The target is a DUF2147 domain-containing protein from Gammaproteobacteria. Its binding site spans several strands and their neighbouring loops, mixing hydrophobic, polar and charged side chains. The binder is an antibody Fv, numbered sequentially along each chain. All structures and binding effects here are computed, and none has been measured.

Target sequence: MKMPLISTSLSVLCGLLLLTTAQAADPHSPVGQWKTIDDKSGKPKSIVQITEDNGILTGKIVELLEGAAEKTCSKCEGNLQDKPLVGMRILWDLKKDGDEWIDGKIFNPADGGTYTSKAKLSSNGKTLEVTGKWMFFSKQQQWQRVN

Starting design: VH: QVQLQQSGADLVRPGASVKLSCTASGFTFTNYFMHWVKQRPEQGLEWIGRIDPDDGEAKYAPKFQDKATLTADTSSNTAYLQLSSLTSEDTAVYYCGRGDQAISWGQGTTLTVSS VL: DIVMTQSQKLMSTSVGDRVSITCKASQIVGYRVAWYQQKPGQSPKPLIYLADDRETGVPDRFTGSGSGTDFTLTINNVQSDDLADYFCLQYKYMPLTFGAGTKLELK

Predicted structure:
């Protein structure tokens, strides 16, 4: 009889719900999920997950939003050409220095470029200012913490 | 509002030096490269170089390597272009620009080198 | 240095026309090309970056296309306000280099 499995399924469901809510964002850390904004449309473009290992930050795209123009990297070169954007590592090697994270790299799928990056967290922890610099051009973005 | 305010027109004699200024507002000065471009009617636009105001590092086009010096003062949010050993070939309009995904330009400074 | 060639120095057009301004790089520059508009007595204004991306506030009648070495700025439904000089710029390699420009004027 399959009725006893309902009780087991409910226990698994409660366990899964607890696991999905166990991680609280630290407002003093860039670790967590961040909404990026498309500069031209002003619409949300992606969700980036930032994680930390031994004080070093890494970020990857975990979701595309309505502001995303493409699902793949059409302007990428080499082995990244036409690769999916979801799952792509776009931020790495950021190390804390005072109130900033510096000396990192950010990959911009829109132009296929890798930039030297730094990041600064707002005082309330809700906004991350991300700056990338490459030889001639630089760009600054404001990412919004997902809650 | 991003603004780049360049110094006024200048008239100088051959052999002198001049220092042109570009004052930035409406953005974090140290986060962007600042470019300098020369324009003459028959020669078009020529990239002189760019500076990173954060660390003072400058890069130059080869033809301007011995002519131009780029500096930045983060206390006044001002980028400078110094031109040395002026000749009539230095008569031009000089633009500063903020390097974003494209160059956003100041209003230009007219330099006239005349005997 | 990379030479950016705009073979058309002058183009005559009429309001409402479609015009295409070309730019050829002397070697492959990928997508790293920008287009600028300049009117007499004014500084250049950015129109297009990354070969085909419009700057904020640029009308959609301006379109960029191309990659590698061959690039085109197309102006659909030309307006009198579009009469200006147009320059391409490559920013793949140092030094940055501009095309010589294409002047768009009314017939």
């Amino acid at each position: 009889m399959k009725m006893p499995l309902i009780s087991t399924s409910l226990s698994v469901l409660c366990g899964l719900l607890l696991l999905t809510t166990a991680q609280a964002a630290d407002p003093h850390s860039p670790v967590g999920q961040w909404k990026t904004i498309d500069d031209k449309s002003g619409k949300p473009k992606s969700i980036v997950q930032i994680t930390e290992d031994n004080g070093i930050l890494t970020g990857k795209i975990v979701e595309l939003l309505e502001g995303a123009a493409e699902k793949t990297c059409s302007k990428c070169e080499g082995n990244l050409q036409d690769k999916p954007l979801v799952g792509m590592r776009i931020l790495w090697d950021l190390k804390k220095d005072g109130d900033e994270w510096i000396d990192g790299k950010i990959f911009n799928p829109a132009d296929g470029g890798t930039y030297t990056s730094k990041a600064k967290l707002s005082s309330n922890g809700k906004t991350l200012e991300v700056t990338g610099k490459w030889m001639f051009f630089s760009k600054q973005q404001q990412w919004q913490r997902v809650n | 509002q991003v603004q780049l305010q360049q110094s006024g027109a200048d008239l100088v004699r051959p052999g002198a030096s001049v220092k042109l200024s570009c004052t930035a507002s409406g953005f974090t000065f140290t986060n962007y490269f600042m470019h300098w471009v020369k324009q003459r009617p028959e020669q078009g636009l020529e990239w002189i170089g760019r500076i990173d105001p954060d660390d003072g590092e400058a890069k130059y086009a080869p033809k301007f390597q011995d002519k131009a010096t780029l500096t930045a003062d983060t206390s006044s949010n001002t980028a400078y272009l110094q031109l040395s050993s002026l000749t009539s070939e230095d008569t031009a309009v000089y633009y500063c620009g903020r390097g974003d995904q494209a160059i956003s330009w100041g209003q230009g400074t007219t330099l006239t080198v005349s005997s | 240095d990379i030479v950016m060639t705009q073979s058309q120095k002058l183009m005559s057009t009429s309001v409402g026309d479609r015009v295409s301004i070309t730019c050829k790089a002397s070697q492959i520059v990928g997508y790293r090309v920008a287009w600028y508009q300049q009117k007499p007595g004014q500084s250049p204004k950015p129109l297009i970056y990354l070969a085909d991306d419009r700057e904020t506030g640029v009308p959609d009648r301006f379109t960029g296309s191309g990659s590698g070495t061959d690039f085109t700025l197309t102006i659909n439904n030309v307006q009198s306000d579009d009469l200006a000089d147009y320059f391409c710029l490559q920013y793949k390699y140092m030094p940055l280099t501009f095309g010589a420009g294409t002047k768009l004027e009314l017939k």

The first variant carries light-chain R32M, replacing an arginine that hydrogen-bonds to the backbone of target D111 and rests against W134. With this mutation, engagement will likely be impaired. Methionine keeps the tryptophan contact but cannot donate the hydrogen bond, which probably accounts for the cost.

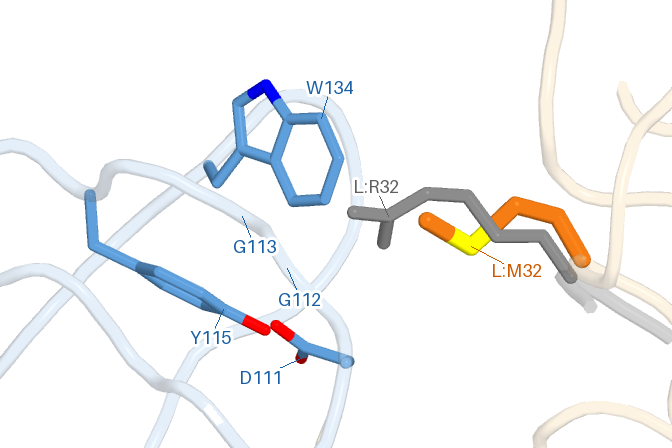
Light-chain R32M near target D111 and W134, with the old side chain gray, the new one orange and target residues blue. Only one of the repeated predictions is pictured each time, with dashes for its possible hydrogen bonds; the text follows the consensus of the predictions, so the two can differ.

Light-chain Y31F/R32M/Y91I combines that mutation with changes to tyrosines touching target K75 and F137, respectively. It is expected to leave affinity intact. Both contacts persist and light-chain M32 also reaches F137, though some heavy-chain contacts disappear. The added mutations seem to offset the missing arginine, but the starting sequence remains the working design.

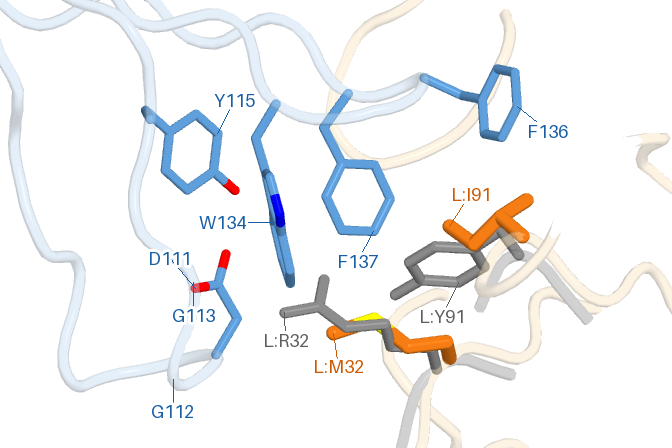
Light-chain R32M/Y91I beside target D111, W134 and F137.

Heavy-chain G99V/D100L replaces a glycine whose backbone hydrogen-bonds to target S138 and an aspartate that grazes F137 through K139. The predicted verdict is an impaired binder. Valine meets F137, but the glycine's bonds vanish, as does one from heavy-chain Q101 to target K139. A branched side chain may obstruct the close approach of the backbones.

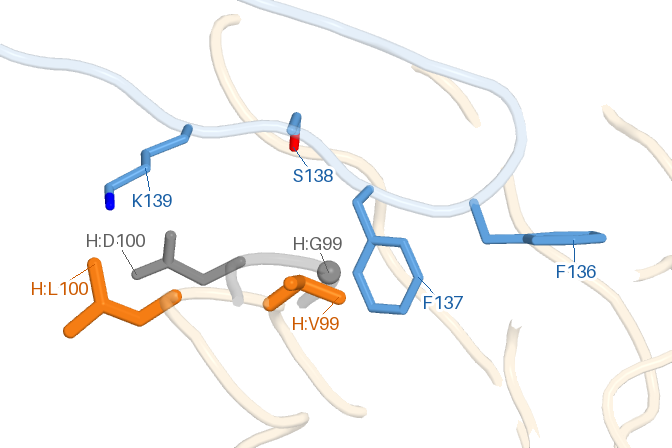
Heavy-chain G99V/D100L beside target F137, S138 and K139.

Light-chain L50V shortens a residue that touches target D111 and bonds through its backbone to K75. Modelled binding is on par with the working design, which is retained. Valine preserves both contacts, suggesting some freedom in size, while light-chain R32 trades its backbone bond with target D111 for a salt bridge.

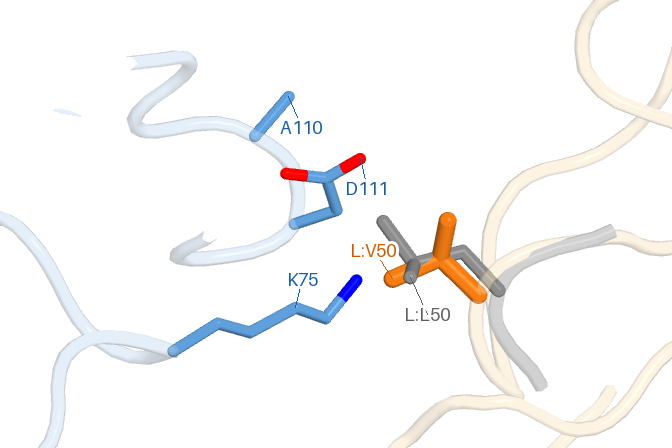
Light-chain L50V beside target K75 and D111.

Light-chain R32P/Y91G/K92R alters the arginine at target D111 and W134, the tyrosine at F137 and a lysine paired with E77. Engagement will likely suffer. The E77 salt bridge survives and proline reaches F137, but the old arginine's contacts go and glycine offers little surface, plausibly leaving the target's aromatic residues poorly covered.

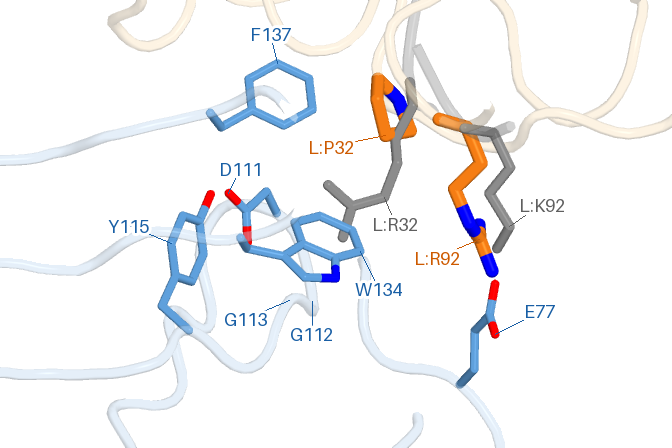
Light-chain R32P/K92R near target E77, W134 and F137.

Heavy-chain T28S changes a threonine that only brushes target Q140. It is expected to leave affinity unchanged and is not adopted. Serine is equally peripheral, so the missing methyl group probably contributes little.

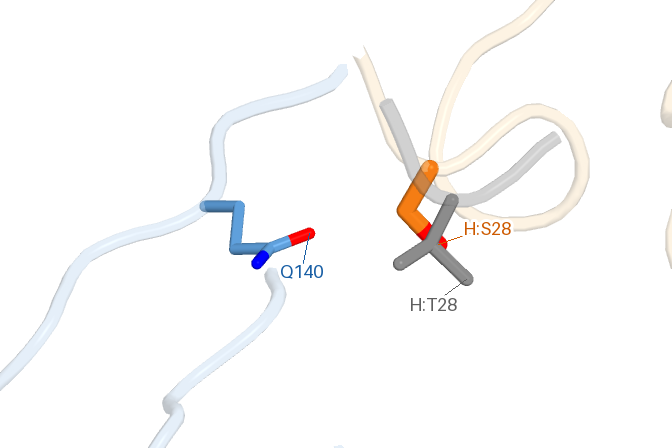
Heavy-chain T28S beside target Q140.

Heavy-chain D100L with light-chain R32S/K92M removes the aspartate near target S138 and the basic partners of target D111 and E77. The prediction is a severely impaired binder. No reliable bound structure emerges, so blaming the loss of those polar partners is conjecture.

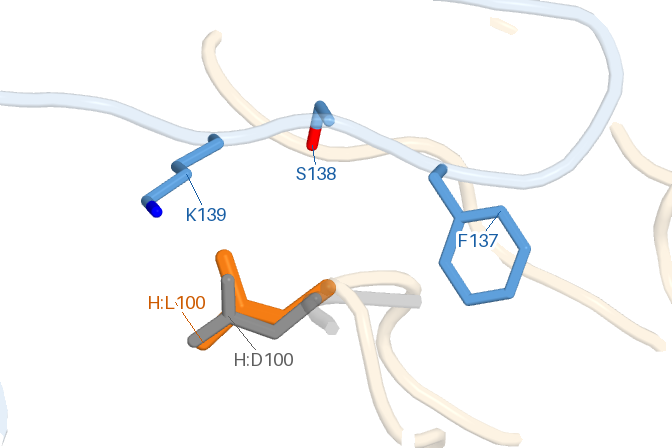
Heavy-chain D100L with target F137, S138 and K139.

Heavy-chain Y32H with light-chain Y31R/R32F replaces the tyrosine against target S138 and Q140, the tyrosine against K75 and the arginine at D111. Computed binding is weaker than the working design's. Histidine hydrogen-bonds to S138, but phenylalanine finds no stable partner, and the new arginine lies close to K75, where like charges probably repel.

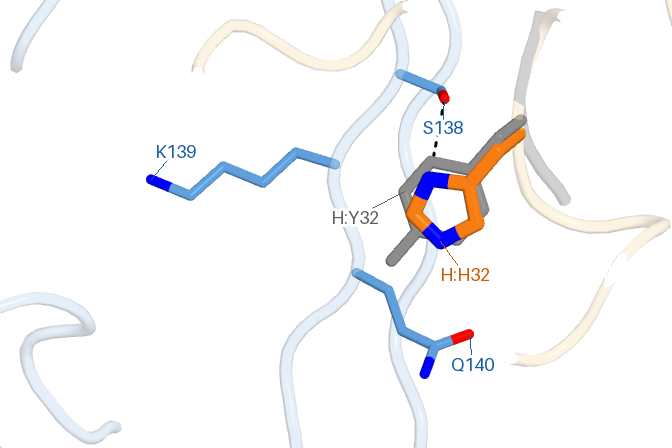
Heavy-chain Y32H beside target S138 and Q140.

Heavy-chain F33L/D100N changes a ring spanning target K133 through F137 and the lightly engaged aspartate. Engagement will likely be enhanced, and this becomes the working design. Leucine touches only target F136 and F137 and keeps the backbone bond to S138, while asparagine stays marginal. The smaller side chain may fit more comfortably, though neither mutation is tested alone.

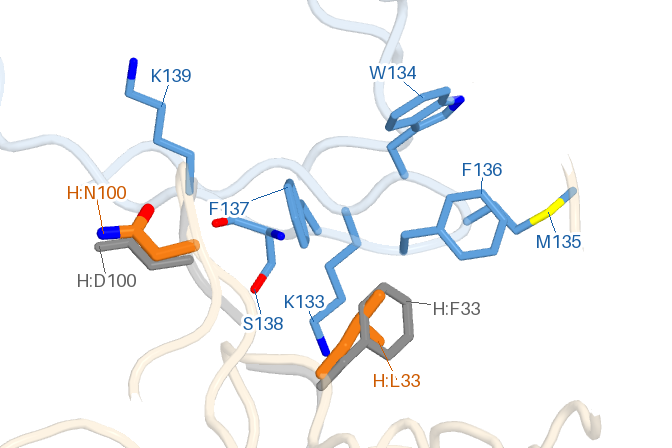
Heavy-chain F33L/D100N along target K133 through K139.

Heavy-chain R50Q with light-chain Y31R/D53N alters an arginine bonded to the backbone of target M135, the tyrosine at K75 and an aspartate bridging K40 and K75. It is expected to lower affinity sharply. The complex cannot be placed with confidence, but removing an acid and adding a base near target lysines is plausibly unfavorable.

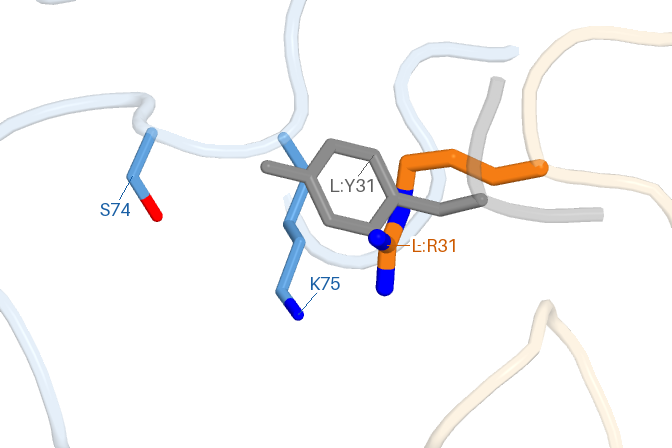
Light-chain Y31R with target S74 and K75.

Light-chain Y31F/D52E changes two partners of target K75, the tyrosine and a salt-bridging aspartate. The computed verdict is a poorer binder. Both interactions persist after these conservative mutations, so the contacts do not explain the decline.

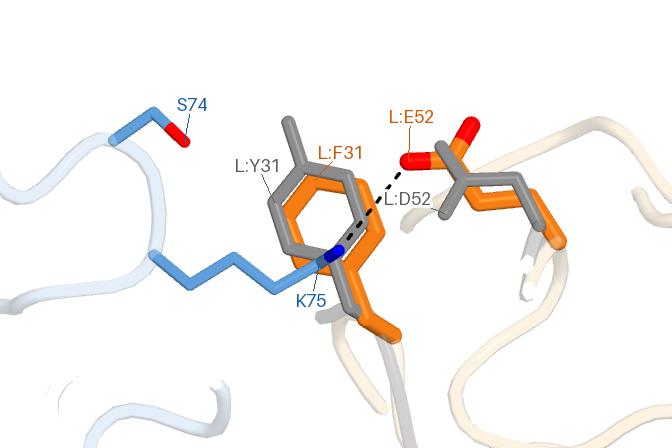
Light-chain Y31F/D52E beside target S74 and K75.

Heavy-chain Q101W with light-chain Y31D/D52W changes the same pair, plus a glutamine now skimming target F137 and K139. Predicted binding is far weaker than the working design's. With no dependable geometry, crowding by the tryptophans and loss of a salt bridge are only possible causes.

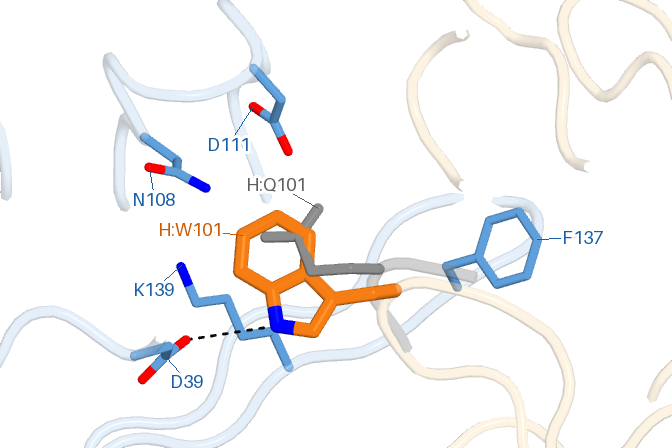
Heavy-chain Q101W with target N108, D111, F137 and K139.

Light-chain Y91M replaces the tyrosine against target F137. Engagement will likely improve, and the mutation joins the working design. Methionine retains that contact, although heavy-chain I103 loses its own with F137 and heavy-chain N31 its bond to target S138. A flexible hydrophobic chain may conform better to the target's ring.

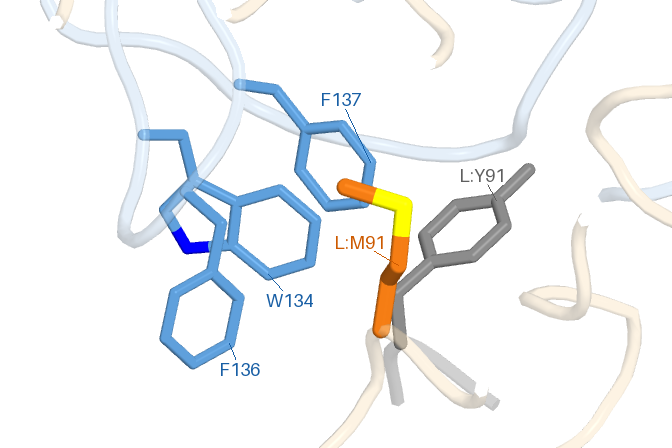
Light-chain Y91M beside target W134, F136 and F137.

Heavy-chain L33I with light-chain L50M/M91L exchanges the leucine at target F136 and F137, the leucine at K75 and D111, and the methionine at F137. Affinity is expected to fall. Light-chain L91 loses its hold on F137, and heavy-chain I33 and G99 give up bonding to target S138 in whole or part, although heavy-chain N31 regains it. Shape appears to matter beyond hydrophobicity alone.

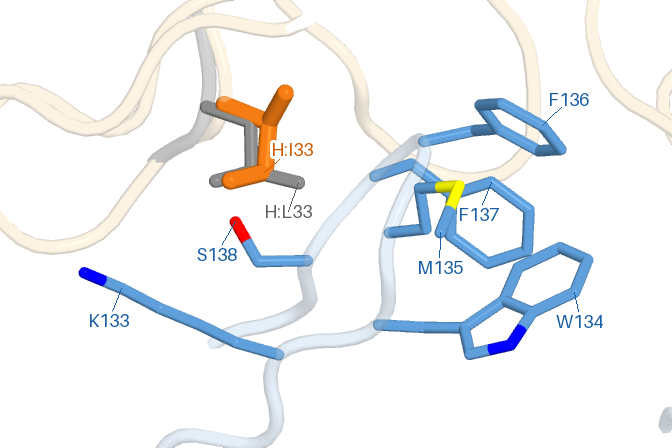
Heavy-chain L33I beside target F136, F137 and S138.

Heavy-chain Q101Y enlarges a glutamine lying loosely among target residues including N108, D111, Y115 and K139. The predicted verdict is a greatly impaired binder. Tyrosine hydrogen-bonds to N108 and D111 and leans on K139, while light-chain R32 loses contact with target W134. The ring may disturb its neighbours, though the contacts hardly explain so large a loss.

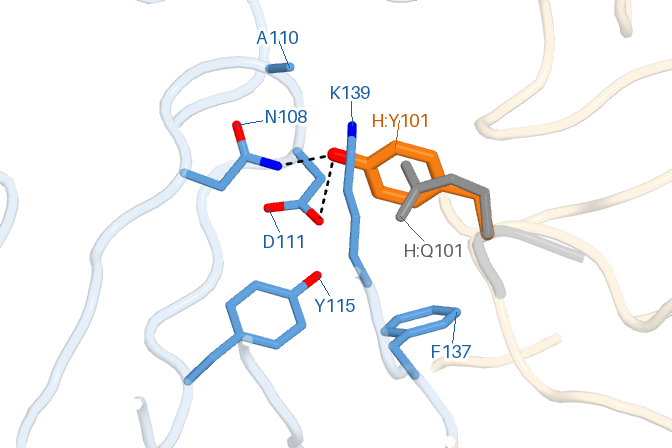
Heavy-chain Q101Y among target N108, D111, Y115 and K139.

Heavy-chain T30K/Y32F/N100D changes a threonine whose backbone bonds to target K133, the tyrosine at S138 and Q140, and the marginal asparagine. Modelled binding is stronger than the working design's, and all three are carried forward. Lysine keeps the backbone bond, phenylalanine adds contact with target K139, and the restored aspartate remains peripheral. Closer seating of the ring may help, but its share is not isolated.

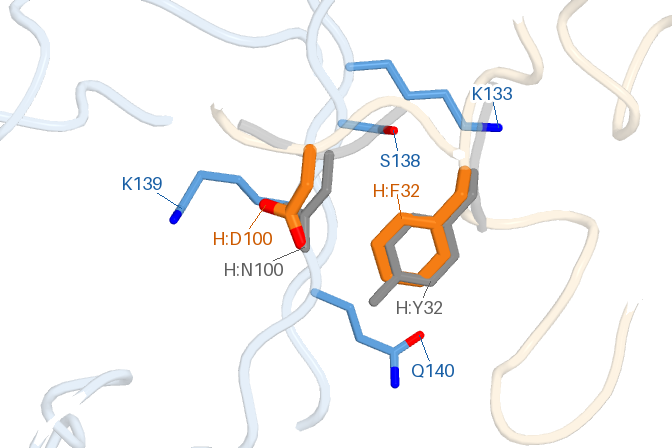
Heavy-chain Y32F/N100D beside target S138, K139 and Q140.

Heavy-chain L33W with light-chain T56S replaces the leucine at target F136 and F137 and a threonine grazing K40. Engagement will likely weaken. Tryptophan extends to target K133 and M135 and adds hydrogen bonds, yet heavy-chain F32 loses target K139 and serine makes no lasting contact. The extra bulk may unseat the neighbouring ring.

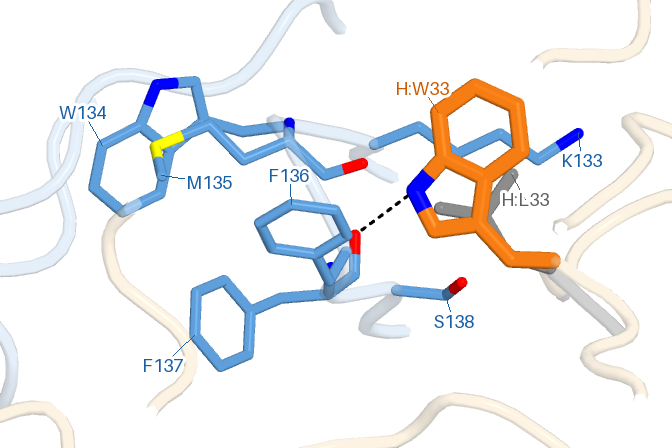
Heavy-chain L33W along target K133 through S138.

The best design carries heavy-chain T30K/Y32F/F33L and light-chain Y91M, and is predicted to bind far better than the start, with a confidently modelled interface.

Final design: VH: QVQLQQSGADLVRPGASVKLSCTASGFTFKNFLMHWVKQRPEQGLEWIGRIDPDDGEAKYAPKFQDKATLTADTSSNTAYLQLSSLTSEDTAVYYCGRGDQAISWGQGTTLTVSS VL: DIVMTQSQKLMSTSVGDRVSITCKASQIVGYRVAWYQQKPGQSPKPLIYLADDRETGVPDRFTGSGSGTDFTLTINNVQSDDLADYFCLQMKYMPLTFGAGTKLELK

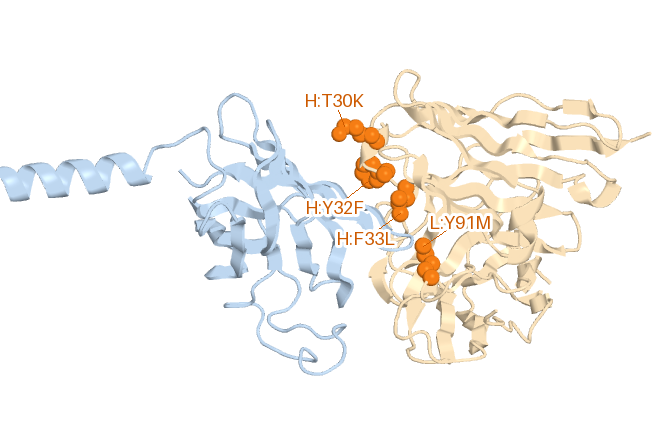
The final complex, with the target pale blue, the binder pale orange and side chains that differ from the start as orange spheres.

The predictions favor a well-fitted hydrophobic enclosure for target F136 and F137, with leucine at heavy-chain 33 and methionine at light-chain 91, supported by heavy-chain H35 and W47 and light-chain M94 and L96. Along target S138 through Q140, they favor phenylalanine at heavy-chain 32 and glycine at heavy-chain 99 for close backbone pairing.

Around this core, they favor keeping complementary polar groups: light-chain D52 and D53 at target K75, with D53 also reaching K40; light-chain R32 at target D111; a basic light-chain 92 at target E77; and heavy-chain R50, D52 and D54 at target M135, K133 and K118, respectively. They disfavor large rings at heavy-chain 101 and, on the evidence of combined mutations, tryptophan at heavy-chain 33 and added positive charge near target K75. Fit counts for more in these predictions than extra contacts.